# Side-chain variants of a minibinder against an Acidilobales putative transcriptional regulator

Target sequence: MSREGKISKAMARLIKNVTVHTLWIYVLAILARGSTYPYQVKKKIKDTFHFNPPTVTLYTVMYRLEKEGLIRKTENGSYEITEDGKIALKNASDTLKQLSETLDHI

Starting binder sequence: SDDAHMDRALFLYVDFLRALEAGASPAALVAALRRFLNHLQRHRPNHEKGQEFARSIEGLIGRAKRGELEPQ

The predicted pose of the binder on its target:
Amino acid sequence: MSREGKISKAMARLIKNVTVHTLWIYVLAILARGSTYPYQVKKKIKDTFHFNPPTVTLYTVMYRLEKEGLIRKTENGSYEITEDGKIALKNASDTLKQLSETLDHI
Amino acid sequence: SDDAHMDRALFLYVDFLRALEAGASPAALVAALRRFLNHLQRHRPNHEKGQEFARSIEGLIGRAKRGELEPQ
């Protein structure tokens, strides 16, 4: 039987490491588009980035981001990205781009 | 709506996270997780993913009872 249609175990680990394990990036990305209620952030990540974060994982990440000053709660209970959050998102984007570019030029 | 009760669930889960960071007793952590779980079960009792989710929270409760949870 060929391996056709399956990703390698190494690639499966990479996907998890750049999605669920670095969820904070995608939370910032969704909130950079506009203030969003917490459970809607989950739905928007699924729709935009095509993975479905566990709810408690998402809530833990949002709690940490708020404590770090990268997001804040609005008066109506939605969340918005802060200026520090926008900087962190840009830095994350630049870092991933640089790694990818370096890999392409080995 | 389903979204509204899940948004409110965040605050119950955050209460647990705050208790964990404050070094709350195993009993206090269990109580906080029970309030979160009870809220979820009240509003989504028969959803298949809700049952799997409830089992994962029961797992956290077990770890809390054993003093195995670490602040993050």

The target is a putative transcriptional regulator from Acidilobales, or possibly one domain of it. The site lies mainly on two helical stretches of the target, one bearing Pro38, Tyr39, Lys42 and Lys43, the other running from Thr55 to Lys67, with the strand residues Lys73, Gly77 and Tyr79 alongside. The 72-residue binder initially meets this surface mostly through helix 1.

All structures and binding outcomes here come from computation, not experiment. Each step makes one mutation in the parent, the best design up to that point.

## Step 1. Gln72Met

Gln72Met leaves computed binding about the same. The binder's C-terminal glutamine only grazes target Arg64, whereas methionine rests against target Thr60 and Tyr63. The added packing brings no evident benefit, and the starting design remains the parent.

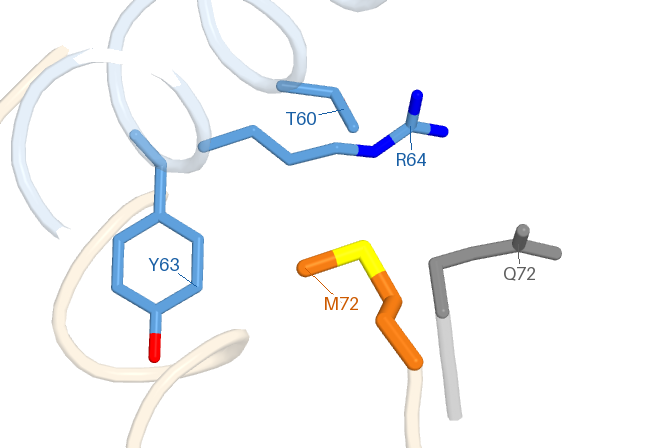
Gln72Met, with the old side chain in gray, the new one in orange, and target Thr60, Tyr63 and Arg64 in blue. Throughout, dashed lines are the polar contacts of just the one model drawn; some don't hold up in repeat predictions, and the text doesn't count them.

## Step 2. Glu21Asp

With Glu21Asp, the modelled interface improves. Either acid at this helix 1 position packs against and hydrogen-bonds to target Tyr63 and forms a salt bridge with target Lys67, so the contacts do not explain the gain. The shorter side chain may give up less freedom in making them. Asp21 is carried forward.

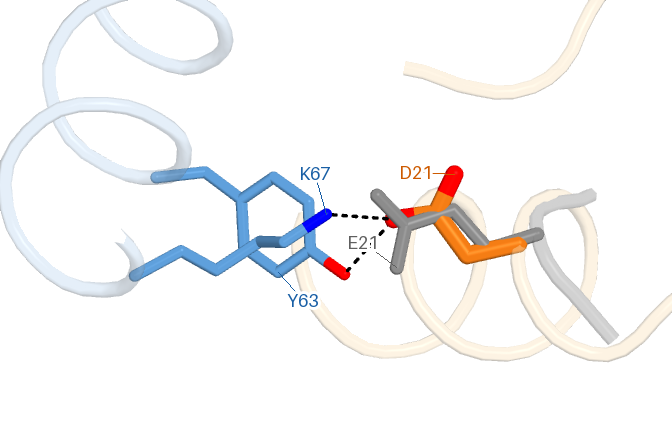
Glu21Asp beside target Tyr63 and Lys67.

## Step 3. Tyr13His

Tyr13His sends computed binding sharply down. On helix 1, tyrosine lies across target Val56, Tyr59 and Thr60 and hydrogen-bonds to the threonine. Histidine keeps that bond but packs only against Tyr59. Binder Leu17 also loses target Thr60, and binder Phe36 loses target Val56. The smaller, more polar ring probably covers this patch too poorly, and Tyr13 stays.

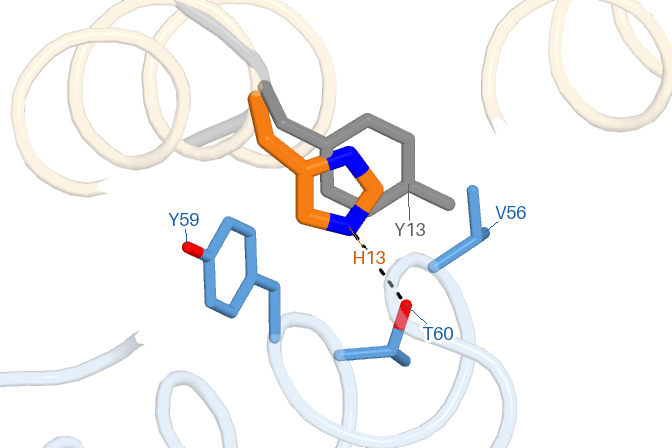
Tyr13His with target Val56, Tyr59 and Thr60.

## Step 4. Met6Ile

The Met6Ile variant is predicted to bind far more weakly and is set aside. Isoleucine preserves this helix 1 residue's packing against target Tyr39 and its backbone hydrogen bond to target Tyr59, even adding packing with the latter, while binder Phe36 parts from target Val56. These modest changes hardly account for so large a drop, though a β-branched side chain may fit less well than flexible methionine.

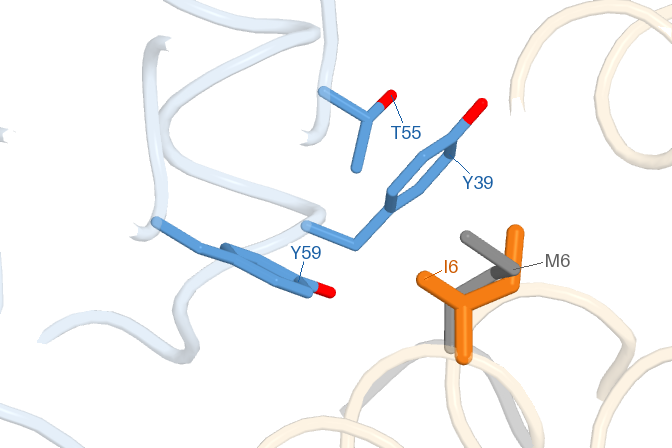
Met6Ile among target Tyr39, Thr55 and Tyr59.

## Step 5. Gln72Thr

Computed binding is essentially unchanged by Gln72Thr. In the current parent, the terminal glutamine hydrogen-bonds to target Arg64, and threonine trades that bond for packing against target Tyr63. The exchange appears roughly even, and glutamine is retained.

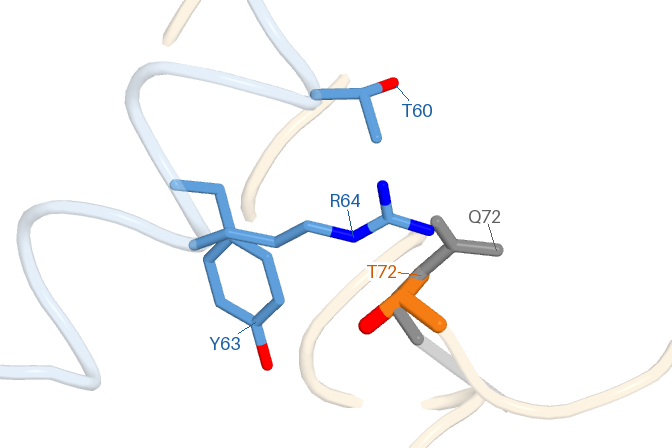
Gln72Thr near target Thr60, Tyr63 and Arg64.

## Step 6. Ala9Ile

Ala9Ile makes little difference to computed binding and is not kept. Both side chains merely brush target Tyr59 from helix 1. Elsewhere, binder Glu52 gains a hydrogen bond to target Thr55, and binder Lys49 meets target Tyr39 but comes close to the like charge of target Lys43. Binder Phe36 loses target Val56. These gains and costs may cancel.

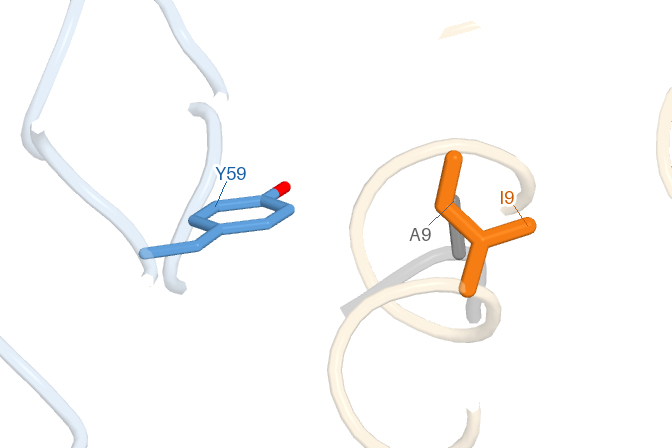
Ala9Ile next to target Tyr59.

## Step 7. Asp3Val

The modelled interface deteriorates markedly with Asp3Val. Near the start of helix 1, aspartate leans on target Tyr39 and forms a salt bridge with target Lys43. Valine has no charge to offer the lysine and scarcely reaches target Tyr39 and Gln40. The loss of both the ion pair and the packing is the likely cause, and Asp3 is retained.

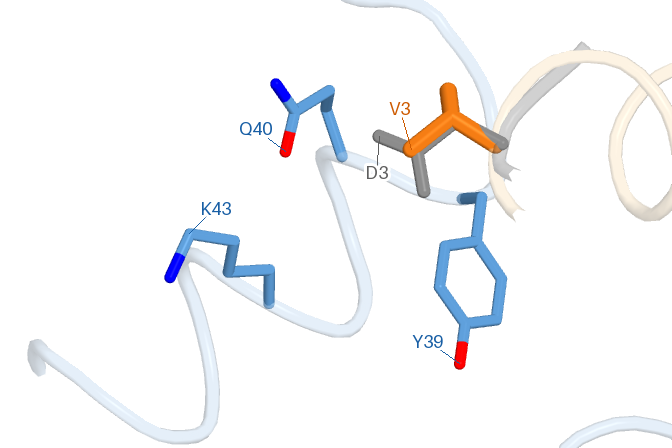
Asp3Val with target Tyr39, Gln40 and Lys43.

## Step 8. Asp7Trp

Computed binding goes down steeply with Asp7Trp. The helix 1 aspartate sits against target Pro38 and hydrogen-bonds to the backbone of target Tyr39. The variant cannot be placed reliably, so its contacts are unknown. A bulky indole plausibly cannot replace a small acceptor so close to the target's main chain. The parent stands.

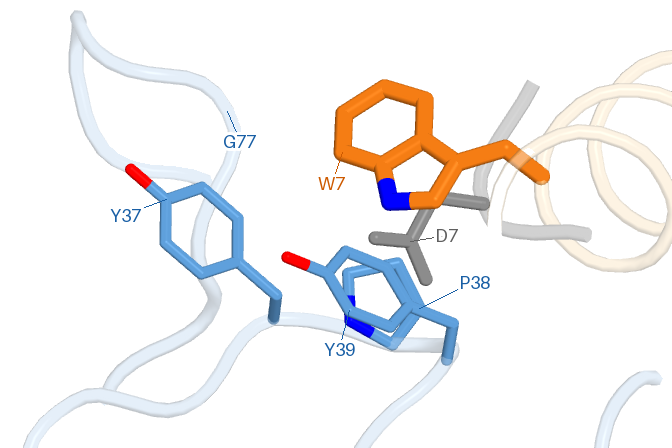
Asp7Trp with target Tyr37, Pro38, Tyr39 and Gly77.

## Step 9. Gln72Arg

With Gln72Arg, the binder is predicted to bind more weakly. The hydrogen bond from its terminal residue to target Arg64 gives way to a close approach between positive side chains. Repulsion is the natural inference, and the mutation is dropped.

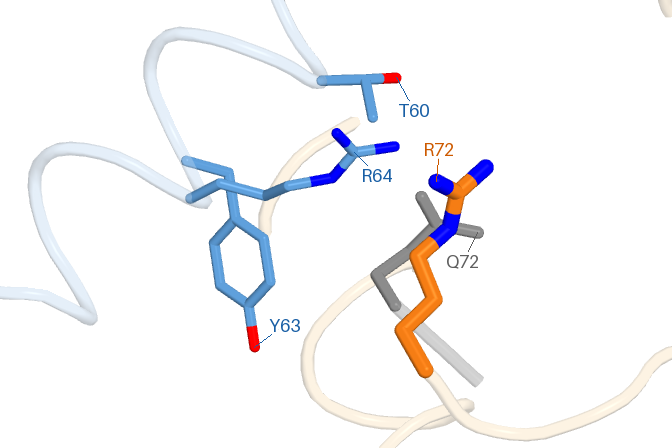
Gln72Arg beside target Thr60, Tyr63 and Arg64.

## Step 10. Lys49Asp

Computed binding goes up with Lys49Asp. The helix 3 lysine has no consistent partner, whereas aspartate hydrogen-bonds to target Tyr39, forms a salt bridge with target Lys42 and packs against both.

More of helix 3 engages too: binder Glu52 hydrogen-bonds to the backbone and side chain of target Thr55, and binder Phe53 reaches target Tyr59. A short acid seems to suit this basic edge well enough to outweigh the packing lost between binder Leu17 and target Thr60 and between binder Phe36 and target Val56. This variant becomes the parent.

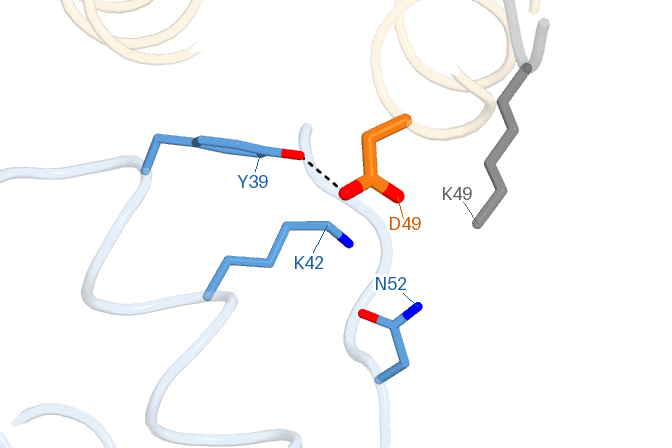
Lys49Asp with target Tyr39, Lys42 and Asn52, the old binder superposed on the new pose.

## Step 11. Asp49Trp

Asp49Trp makes the modelled interface deteriorate. Tryptophan lies against target Thr55 and gives up the aspartate's interactions with target Tyr39 and Lys42. Its helix 3 neighbours Glu52 and Phe53 lose their hold on that threonine. New contacts from binder Phe11 to target Gly77 and from binder Arg18 to target Glu66 apparently cannot make up for the polar network, so Asp49 stays.

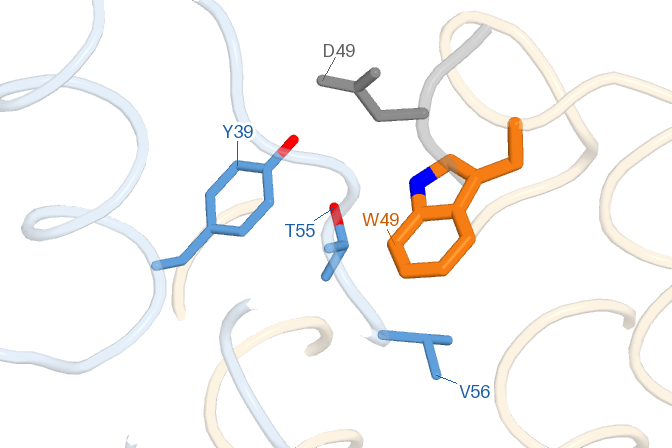
Asp49Trp with target Tyr39, Thr55 and Val56, the old binder overlaid on the new pose.

## Step 12. Leu10Phe

The Leu10Phe variant is predicted to bind more tightly. From the middle of helix 1, leucine nestles among target Pro38, Tyr59 and Tyr79. Phenylalanine keeps these partners and extends to target Met62, suggesting that the larger ring fills this hydrophobic pocket more completely. Binder Phe11 picks up target Gly77, while binder Asp7 stops packing against target Pro38. Phe10 is carried forward.

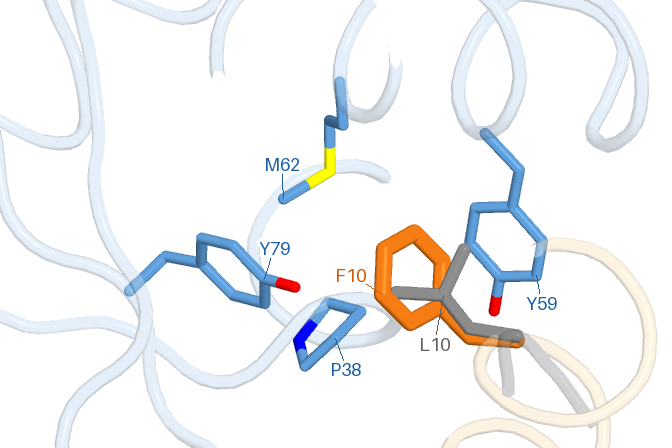
Leu10Phe among target Pro38, Tyr59, Met62 and Tyr79.

## Step 13. Gln72Trp

Gln72Trp brings computed binding down. In this parent, the terminal glutamine lies against target Thr60, Tyr63 and Arg64 and hydrogen-bonds to the arginine. Tryptophan loses that bond and the Tyr63 contact. Because threonine gave up the bond without penalty in an earlier parent, a poor fit of the large ring may contribute. Gln72 remains.

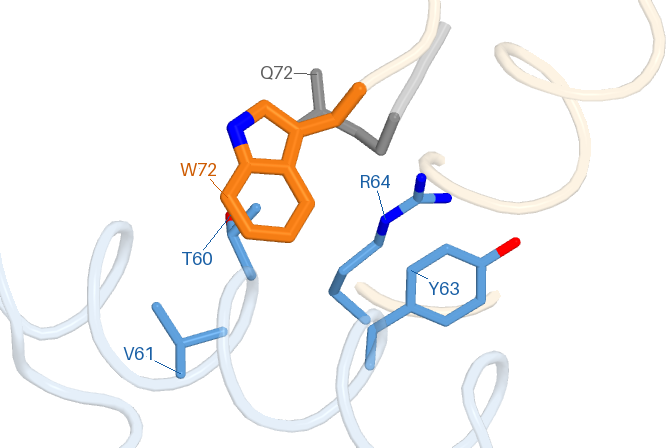
Gln72Trp near target Thr60, Val61, Tyr63 and Arg64.

## Step 14. Asp3Leu

With Asp3Leu, the modelled interface deteriorates, and the parent is kept. Leucine maintains the helix 1 contact with target Tyr39 but cannot pair with target Lys43. Both hydrophobic replacements thus point to the value of the charge. The preserved packing may be why leucine costs less than valine, although their parents differ.

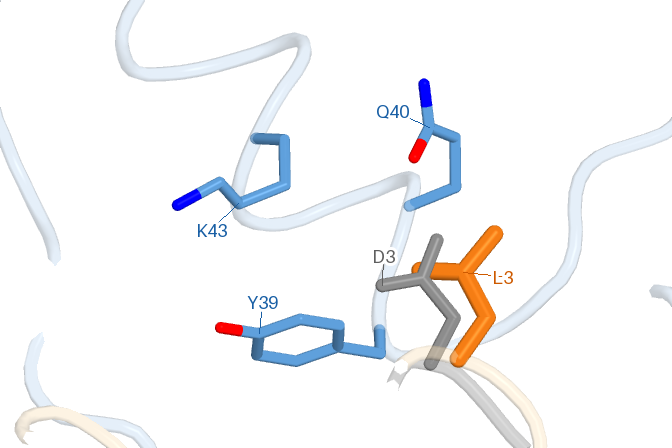
Asp3Leu beside target Tyr39, Gln40 and Lys43.

## Step 15. Asp49Glu

The binder carrying Asp49Glu is predicted to bind more weakly. In this parent, aspartate hydrogen-bonds to target Tyr39 and packs against it and target Lys42. Glutamate loses the packing but keeps the bond, forms a salt bridge with Lys42 and hydrogen-bonds to target Thr55. Meanwhile, binder Glu52 loses its bonds to that threonine, and binder Ser56 leaves target Val56. The extra methylene may disturb the seating of helix 3, and aspartate is retained.

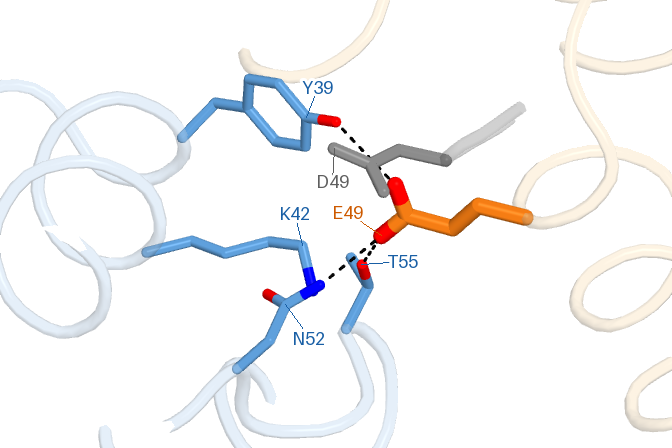
Asp49Glu with target Tyr39, Lys42, Asn52 and Thr55.

## Step 16. Asp7Ala

Computed binding goes down with Asp7Ala, which is not adopted. Alanine cannot reproduce the hydrogen bond to the backbone of target Tyr39 and only skims that residue. The salt bridge from binder Asp3 to target Lys43 also disappears, as do the backbone bond from binder Met6 to target Tyr59 and the contact of binder Phe11 with target Gly77. Asp7 therefore seems to position the start of helix 1.

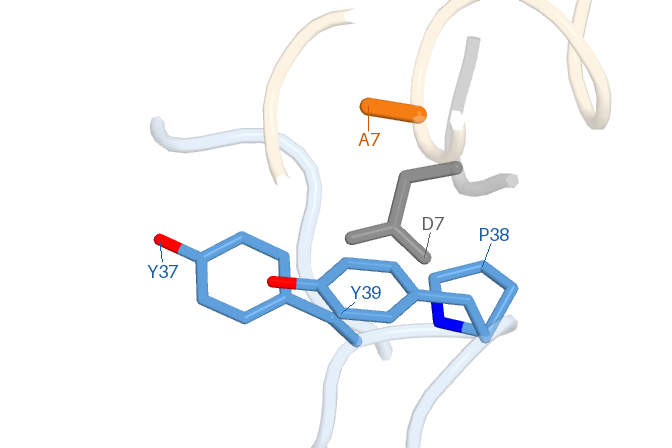
Asp7Ala next to target Tyr37, Pro38 and Tyr39.

## Step 17. His47Asn

Computed binding holds roughly level with His47Asn. Either residue in this binder loop makes only glancing contact with target Tyr39. Binder Asp49 and Glu52 gain salt bridges to target Lys42, but no net advantage follows, and His47 stays.

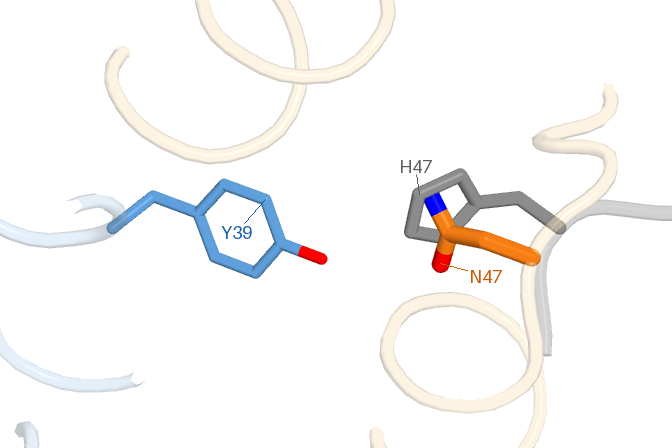
His47Asn near target Tyr39.

## Step 18. Asp7Gly

The modelled interface deteriorates with Asp7Gly. Glycine hardly reaches target Tyr39 and loses the hydrogen bond to its backbone, and the bond from binder Met6 to target Tyr59 goes again. Glycine may also loosen helix 1, but helix-friendly alanine suffers too, so the missing carboxylate is the likelier shared cause. The parent is unchanged.

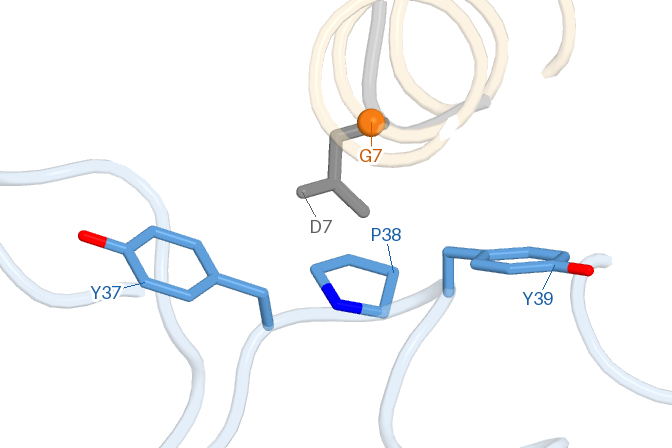
Asp7Gly beside target Tyr37, Pro38 and Tyr39.

## Step 19. Arg44Leu

With Arg44Leu, the binder is predicted to bind more tightly. Neither residue at this loop position makes lasting contact with the target. Nearby, binder His47 now packs against target Tyr39, and binder Asp49 forms its salt bridge with target Lys42. The effect is presumably indirect, perhaps through a shift in the loop or less positive charge near a basic surface. Leu44 is kept.

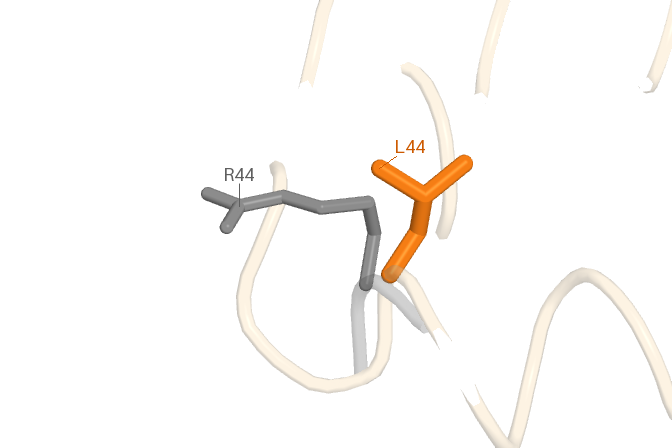
Arg44Leu, with no target residue near enough to be drawn.

## The resulting design

The best design of the series is Leu10Phe + Glu21Asp + Arg44Leu + Lys49Asp. It is predicted to bind far more tightly than the start, and its interface is modelled with confidence.

Final binder sequence: SDDAHMDRAFFLYVDFLRALDAGASPAALVAALRRFLNHLQRHLPNHEDGQEFARSIEGLIGRAKRGELEPQ

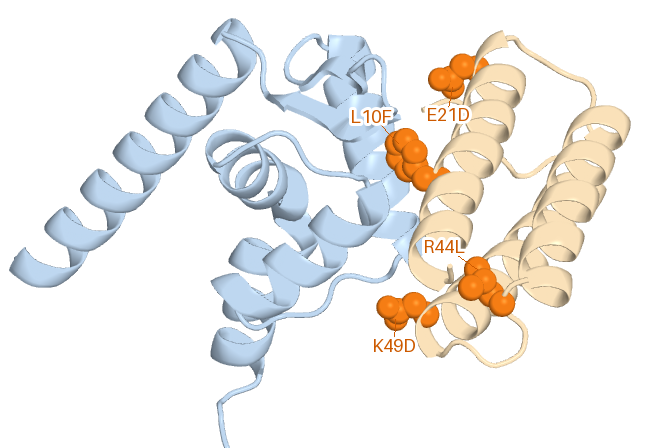
The final complex, with the target in pale blue, the binder in pale orange and the side chains that differ from the start as orange spheres.

## What the target wants from a binder

The predictions favor an aromatic centre on binder helix 1, with Phe10 in the pocket formed by target Pro38, Tyr59, Met62 and Tyr79, and binder Tyr13 spanning target Val56, Tyr59 and Thr60. Methionine is preferred at binder position 6. Binder Phe11, Val14, Leu17, Arg18 and Phe53 supply further packing, though none is varied here.

Around that centre, the models favor short acids. Binder Asp3, Asp21 and Asp49 pair with target Lys43, Lys67 and Lys42, respectively, and binder Asp7 holds the backbone of target Tyr39. Aspartate outranks glutamate at both 21 and 49, and at 49 it accompanies the hydrogen bonding of binder Glu52 to target Thr55. Off the contact surface, leucine is preferred to arginine at binder position 44.

In the binder, the predictions argue against hydrophobic replacements for Asp3, removal of the Asp7 carboxylate, isoleucine at 6, histidine at 13, and lysine or tryptophan at 49. Position 72 tolerates glutamine, methionine or threonine, but is best kept free of a bulky ring or a positive charge beside target Arg64.